The target was the ribosome-associated translation inhibitor RaiA from a Bdellovibrionales bacterium.

Target sequence: MFHYQIDFPDSQVSPAVKERIEDELNELGNQYTYITSCHIAVRIPHKHKGRPFFHIHVKLEVPGKTFVIDREPETREEHRDVYLALRDTFDILERKLRKHNQKLKNHMHHKEAI

Starting minibinder: MSDPALEAVFSKYKKYRKVLRRIVERARREGKSLDEVITEDERAQLEVYSPEAFEEAKRAFEAAQ

All structures and binding effects described here were computed, and none was measured.

The first mutant, K18→R, left the predicted stability of the complex about unchanged. In the binder's second helix, K18 lay against target E19 and formed a salt bridge with D23. Arginine bridged both acids, and binder Y49 gained a hydrogen bond to the backbone of target R87. Either positive side chain apparently suited this acidic patch, and the starting sequence remained the working design.

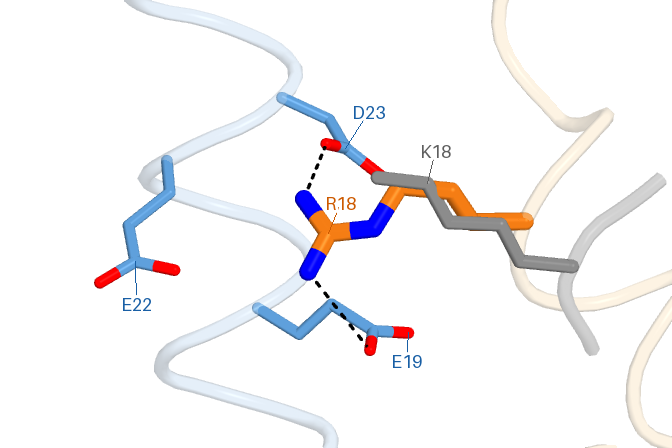
K18→R beside target E19, E22 and D23, with the old side chain in gray, the new one in orange and target residues in blue. Each close-up shows one of several predicted models, with close polar atoms joined by dashes; the text goes by what most predictions agree on, which may be fewer bonds.

R22→E, a turn further along that helix, was predicted to destabilize the complex. The arginine had paired with target E19, and the mutant had no reliable pose. In this sequence, turning an attraction into a repulsion was a plausible cause.

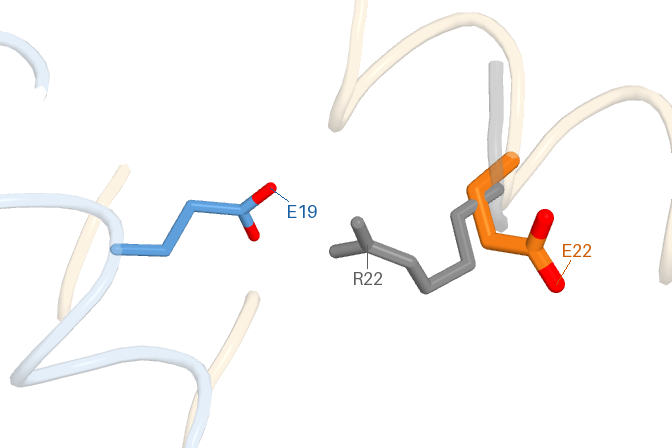
R22→E beside target E19.

K15→R/Q45→D/V48→F was predicted to destabilize the complex severely. The binder's loop residue K15 had contacted target R20 and E27. In its third helix, Q45 had hydrogen-bonded to target R20 and Y83, while V48 sat among target R80, Y83, L84 and R87. The mutant could not be placed with confidence. Aspartate may have been too short, or phenylalanine too bulky.

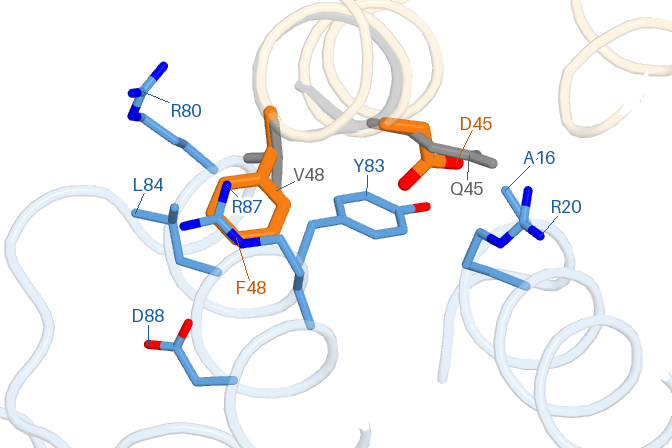
V48→F and Q45→D overlaid on the earlier pose, near target R20, R80, Y83, L84 and R87.

K15→Y alone also brought a large predicted destabilization. Lysine had made a salt bridge to target E27 and a backbone hydrogen bond to R20. No dependable pose emerged with tyrosine, suggesting that this loop position needed a positive charge, a flexible side chain or both.

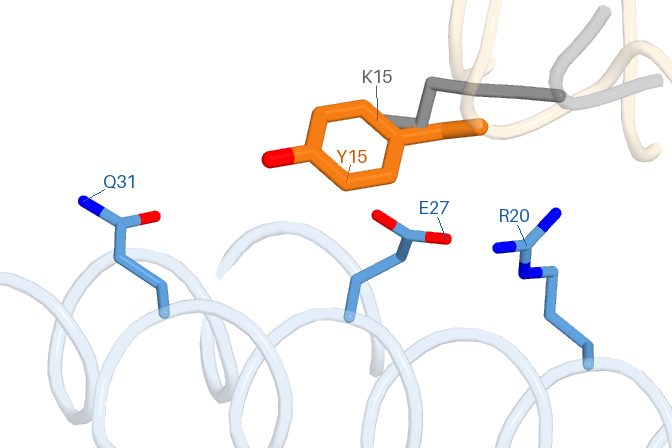
K15→Y with target R20, E27 and Q31.

With D41→V/Q45→Y/Y49→W, the complex was predicted to be greatly destabilized. All three third-helix residues had touched target Y83, with D41 and Q45 hydrogen-bonding to it. Valine's side chain cannot form such a bond, and two larger aromatics may have crowded the site, but the mutant's pose was too uncertain to tell.

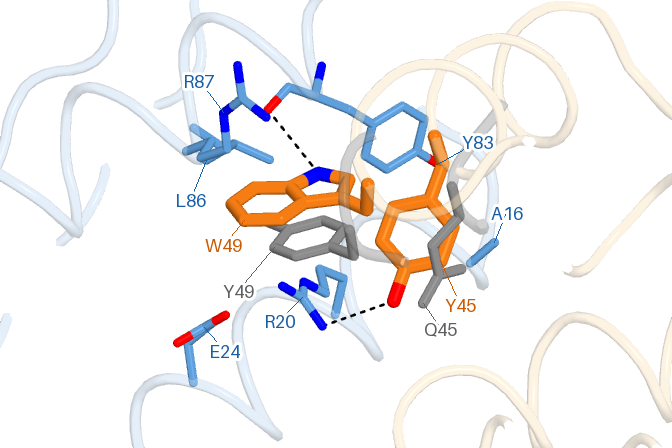
Y49→W and Q45→Y around target R20, Y83 and R87.

Y16→H/A44→V/Y49→W was predicted to destabilize the complex sharply. Binder Y16 had rested on target R20, A44 had nestled against target H79, R80 and Y83, and Y49 had lain across target R20, Y83 and R87. No convincing pose remained. Extra bulk at 44 or 49 could have been responsible, though neither mutation was tested alone.

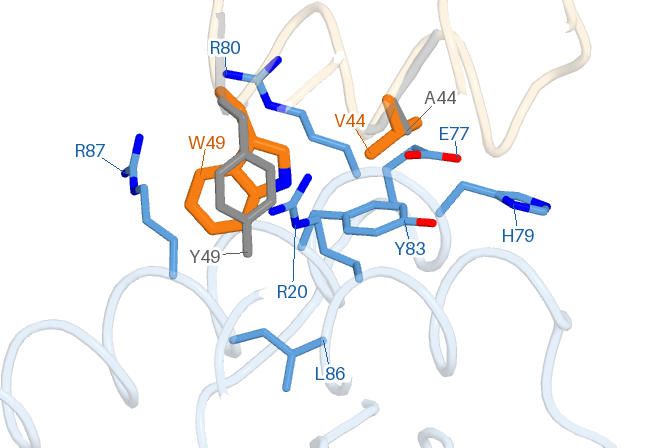
Y49→W and A44→V overlaid on the earlier pose, with target R20, H79, R80, Y83 and R87.

For K15→S/Y16→W/D41→G, the prediction was again strong destabilization. The mutant, which lacked a well-defined pose, gave up both the lysine that paired with target E27 and the aspartate that hydrogen-bonded to target S14 and Y83. Glycine may also have loosened the third helix, and the effect of tryptophan near target R20 could not be separated.

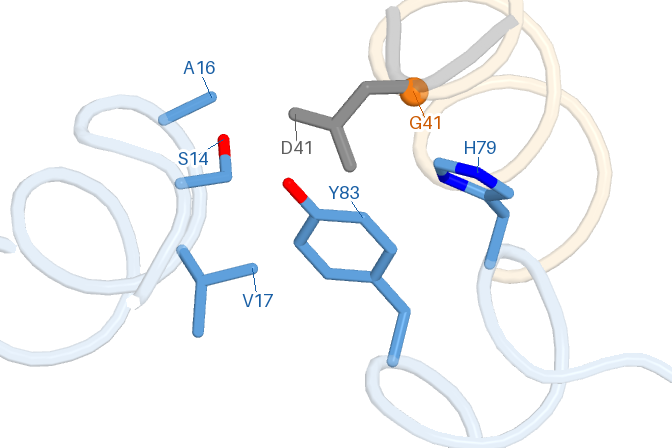
D41→G overlaid on the earlier pose, near target S14, H79 and Y83.

D41→E/V48→F/E62→A was predicted to destabilize the complex markedly. E62, in the binder's fourth helix, had no lasting target contact, so suspicion fell on the other two mutations. A longer acid might have misaligned the bonds to target S14 and Y83, and phenylalanine might have overfilled valine's site. There was no trustworthy pose to confirm either idea.

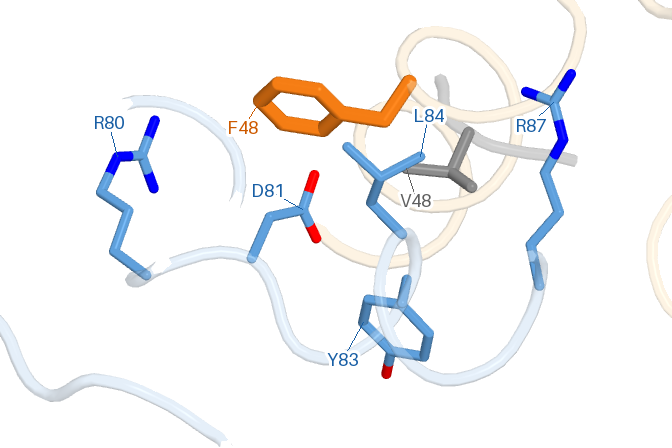
V48→F among target R80, Y83, L84 and R87.

K18→R/E40→R/A44→V destabilized the modelled complex. Binder R18 bridged target E22 and D23, but R40 lost the contact that glutamate had made with target H79. V44 also lost H79, while still touching target R80 and Y83. Since K18→R alone had been neutral, poorer packing around that histidine was the likelier cause.

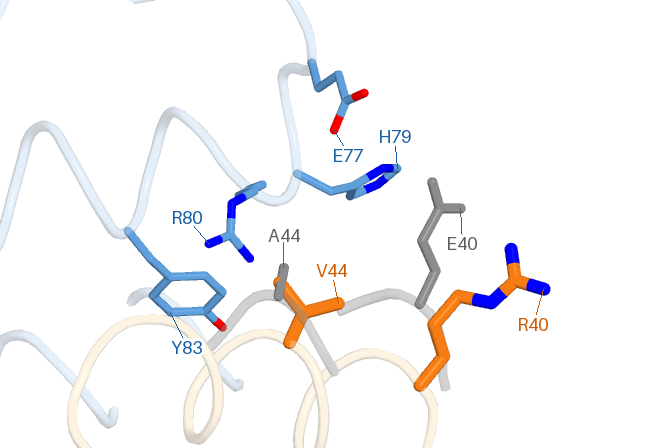
A44→V and E40→R with target E77, H79, R80 and Y83.

On its own, K15→R made no appreciable difference to predicted stability. Arginine kept the backbone hydrogen bond to target R20 and still lay against E27, though without the salt bridge. That tolerance pointed to Q45→D or V48→F as the trouble in the earlier triple mutant. The working design was still the starting sequence.

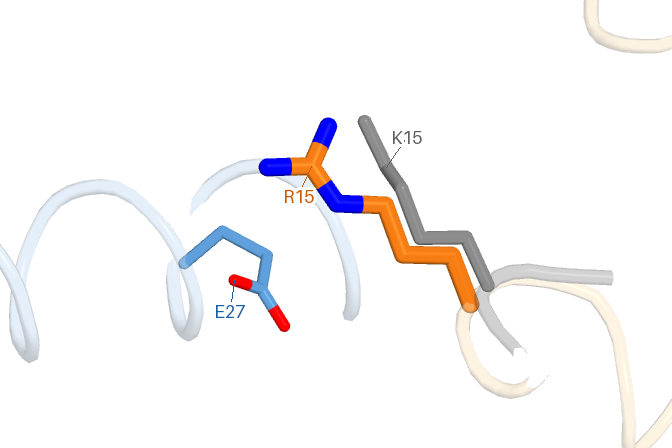
K15→R beside target E27.

K14→R/K18→R/A57→L was predicted to stabilize the complex and became the working design. In the binder's loop, K14 had made no steady contact, whereas R14 formed a salt bridge with target E27. R18 now paired with target E19, E22 and D23. Position 57, in the fourth helix, stayed out of the interface. The new bridge from R14 was an appealing explanation, but L57 could also have helped from within the binder.

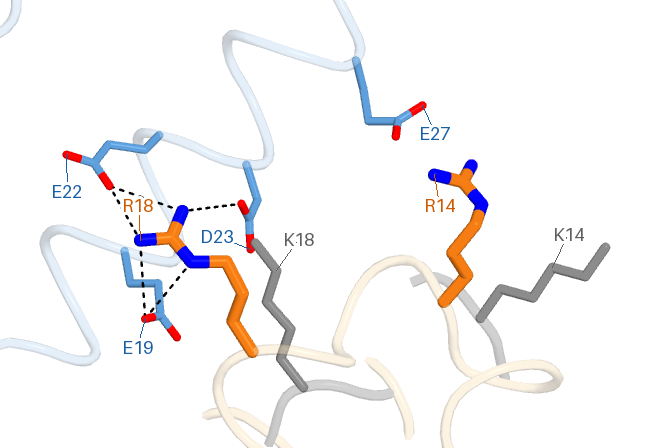
K18→R and K14→R with target E19, E22, D23 and E27.

Against this new background, R14→A/R22→M/A44→S was predicted to be highly destabilizing. It removed the charges that had paired with target E27 and E19, and put a hydroxyl into alanine's snug site against target H79, R80 and Y83. Any of these could have mattered, and the mutant's placement was unresolved.

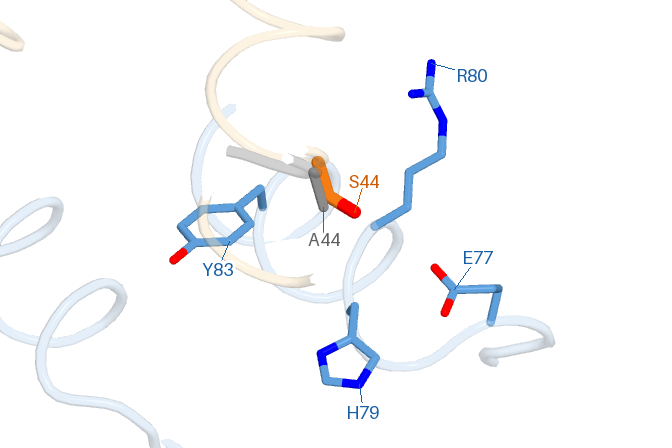
A44→S overlaid on the earlier pose, near target H79, R80 and Y83.

A large predicted destabilization followed E40→D/Q45→S/E47→Q. Binder E40 had hydrogen-bonded to target H79, and Q45 to target R20, while E47 only grazed target R80. The shorter side chains at 40 and 45 may have failed to reach their partners, although no reliable structure showed this.

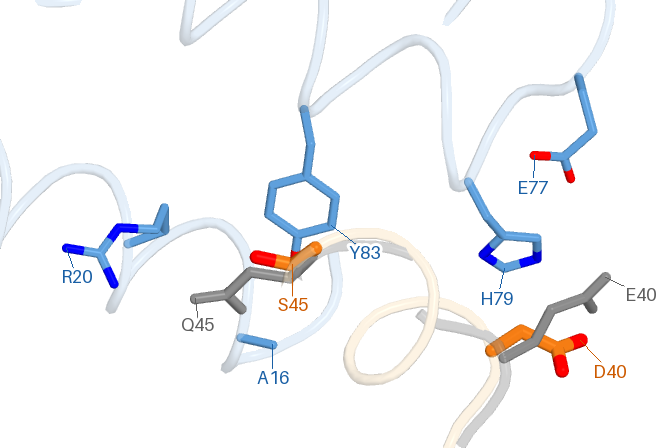
Q45→S and E40→D overlaid on the earlier pose, with target R20, E77, H79 and Y83.

R14→Y/R18→N/Y49→E was predicted to destabilize the complex drastically. The two arginines had supplied salt bridges to target E19, E22, D23 and E27, and the tyrosine had covered target R20, Y83 and R87. Losing both charge pairing and aromatic packing probably explained why no clear pose survived.

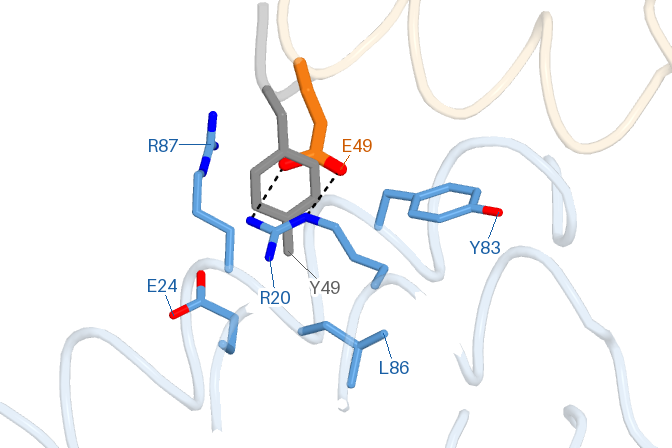
Y49→E among target R20, E24, Y83 and R87.

Y16→Q/D41→A/A44→S likewise left the computed complex heavily destabilized. It removed the ring resting on target R20 and the acid bonded to target S14, and again made binder position 44 polar. With the pose uncertain, no single mutation could be blamed.

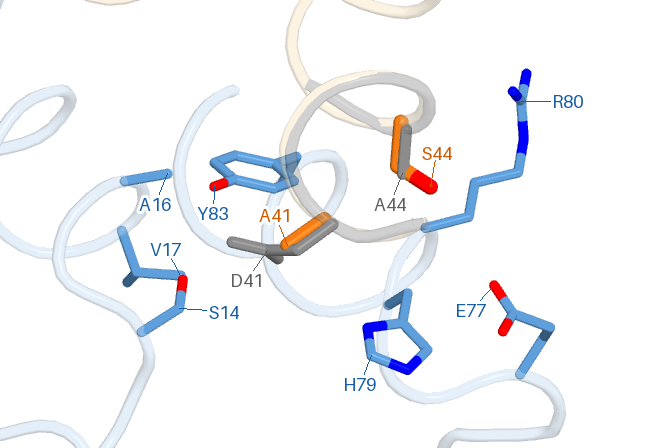
A44→S and D41→A overlaid on the earlier pose, near target S14, H79, R80 and Y83.

The single mutation E40→H was predicted to destabilize the complex. Histidine removed a negative charge close to target E77 and still touched target H79, but lost the hydrogen bond to it. Here that bond seemed to be worth more than relief from the repulsion.

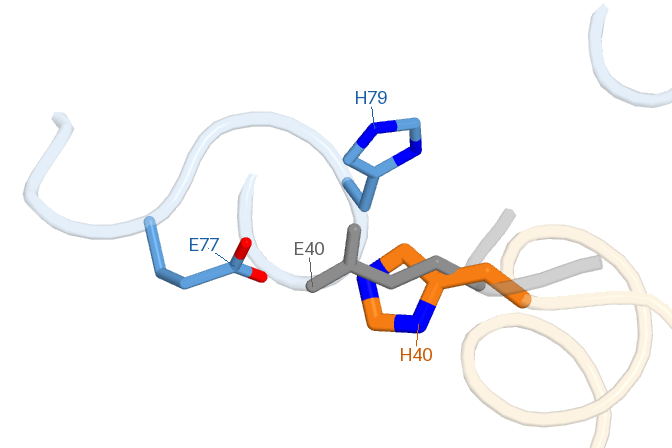
E40→H beside target E77 and H79.

M1→N/K15→R/Y16→T was predicted to stabilize the complex, and all three mutations joined the working design. Binder R15 kept the backbone bond to target R20 and traded packing on E27 for salt bridges to target E24 and D91. T16 only brushed target R20, and N1 made no steady contact. Binder Y49 gained contact with target E24, while E40 and D41 lost their hydrogen bonds to target H79 and S14. Because K15→R had been neutral earlier, the smaller T16 or the neighboring R14 may have helped it reach new partners.

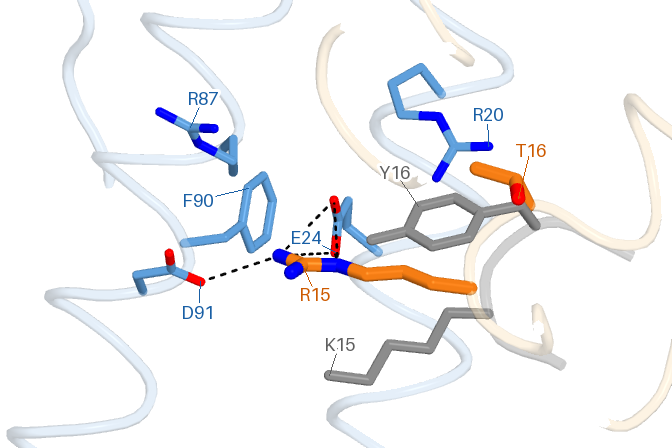
K15→R and Y16→T with target R20, E24 and D91, the old binder overlaid on the new pose.

R22→E, tried again in this background, was predicted to stabilize the complex and was kept. Its own contacts did not explain this, since a salt bridge to target E19 became a close approach of like charges. Elsewhere, binder R18 gained packing on target D23 and binder D41 on target A16, while Q45 lost a hydrogen bond to target Y83. A small shift in the binder's seating may have outweighed the repulsion. The same mutation had thus given opposite predictions in two backgrounds.

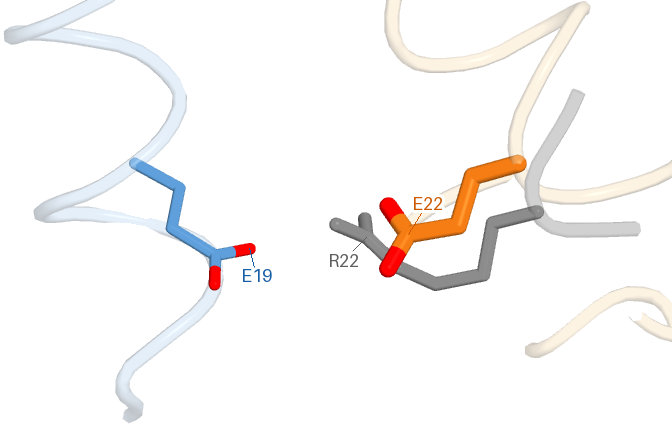
R22→E next to target E19.

The best design overall carried M1→N/K14→R/K15→R/Y16→T/K18→R/R22→E/A57→L. Its interface was modelled with confidence, and its complex was predicted to be far more stable than the starting one.

Final minibinder: NSDPALEAVFSKYRRTRRVLREIVERARREGKSLDEVITEDERAQLEVYSPEAFEELKRAFEAAQ

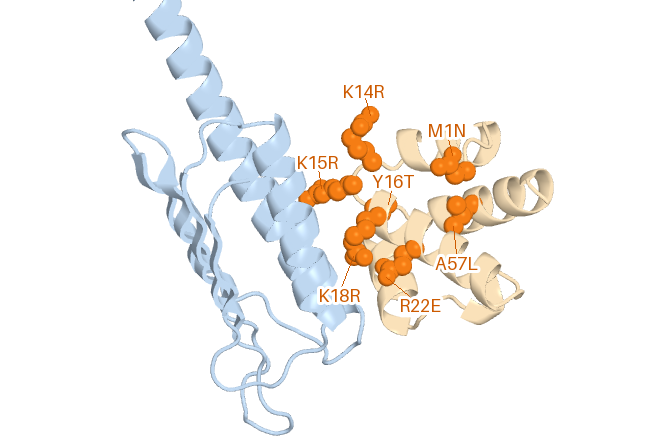
The whole final complex, with the target in pale blue, the binder in pale orange and side chains that differ from the start as orange spheres.

Taken together, the predictions favored long, positive side chains facing the target's acidic residues: arginine at binder position 15 for target E24 and D91, and arginine or lysine at 18 for target E19 and D23. Binder R14 arrived with an improvement, though its bridge to target E27 did not persist in the final model. Position 16 did not need a ring, and the preferred charge at 22 depended on the rest of the sequence.

On the binder's third helix, the predictions favored the original residues. These were acids at 40 and 41 beside target H79, a small alanine at 44 against target H79, R80 and Y83, and glutamine at 45 reaching target R20. Glutamate at 47 paired with target R80, a compact valine at 48 lay on target Y83, L84 and R87, and tyrosine at 49 spanned target R20, E24 and R87. The clearest things to avoid were tyrosine at 15 and histidine at 40, each tested alone. Replacing D41 or Q45, enlarging 44, 48 or 49, and stripping the positive charges from 14, 15 or 18 were also disfavored, though only ever tested alongside other mutations, apart from that tyrosine.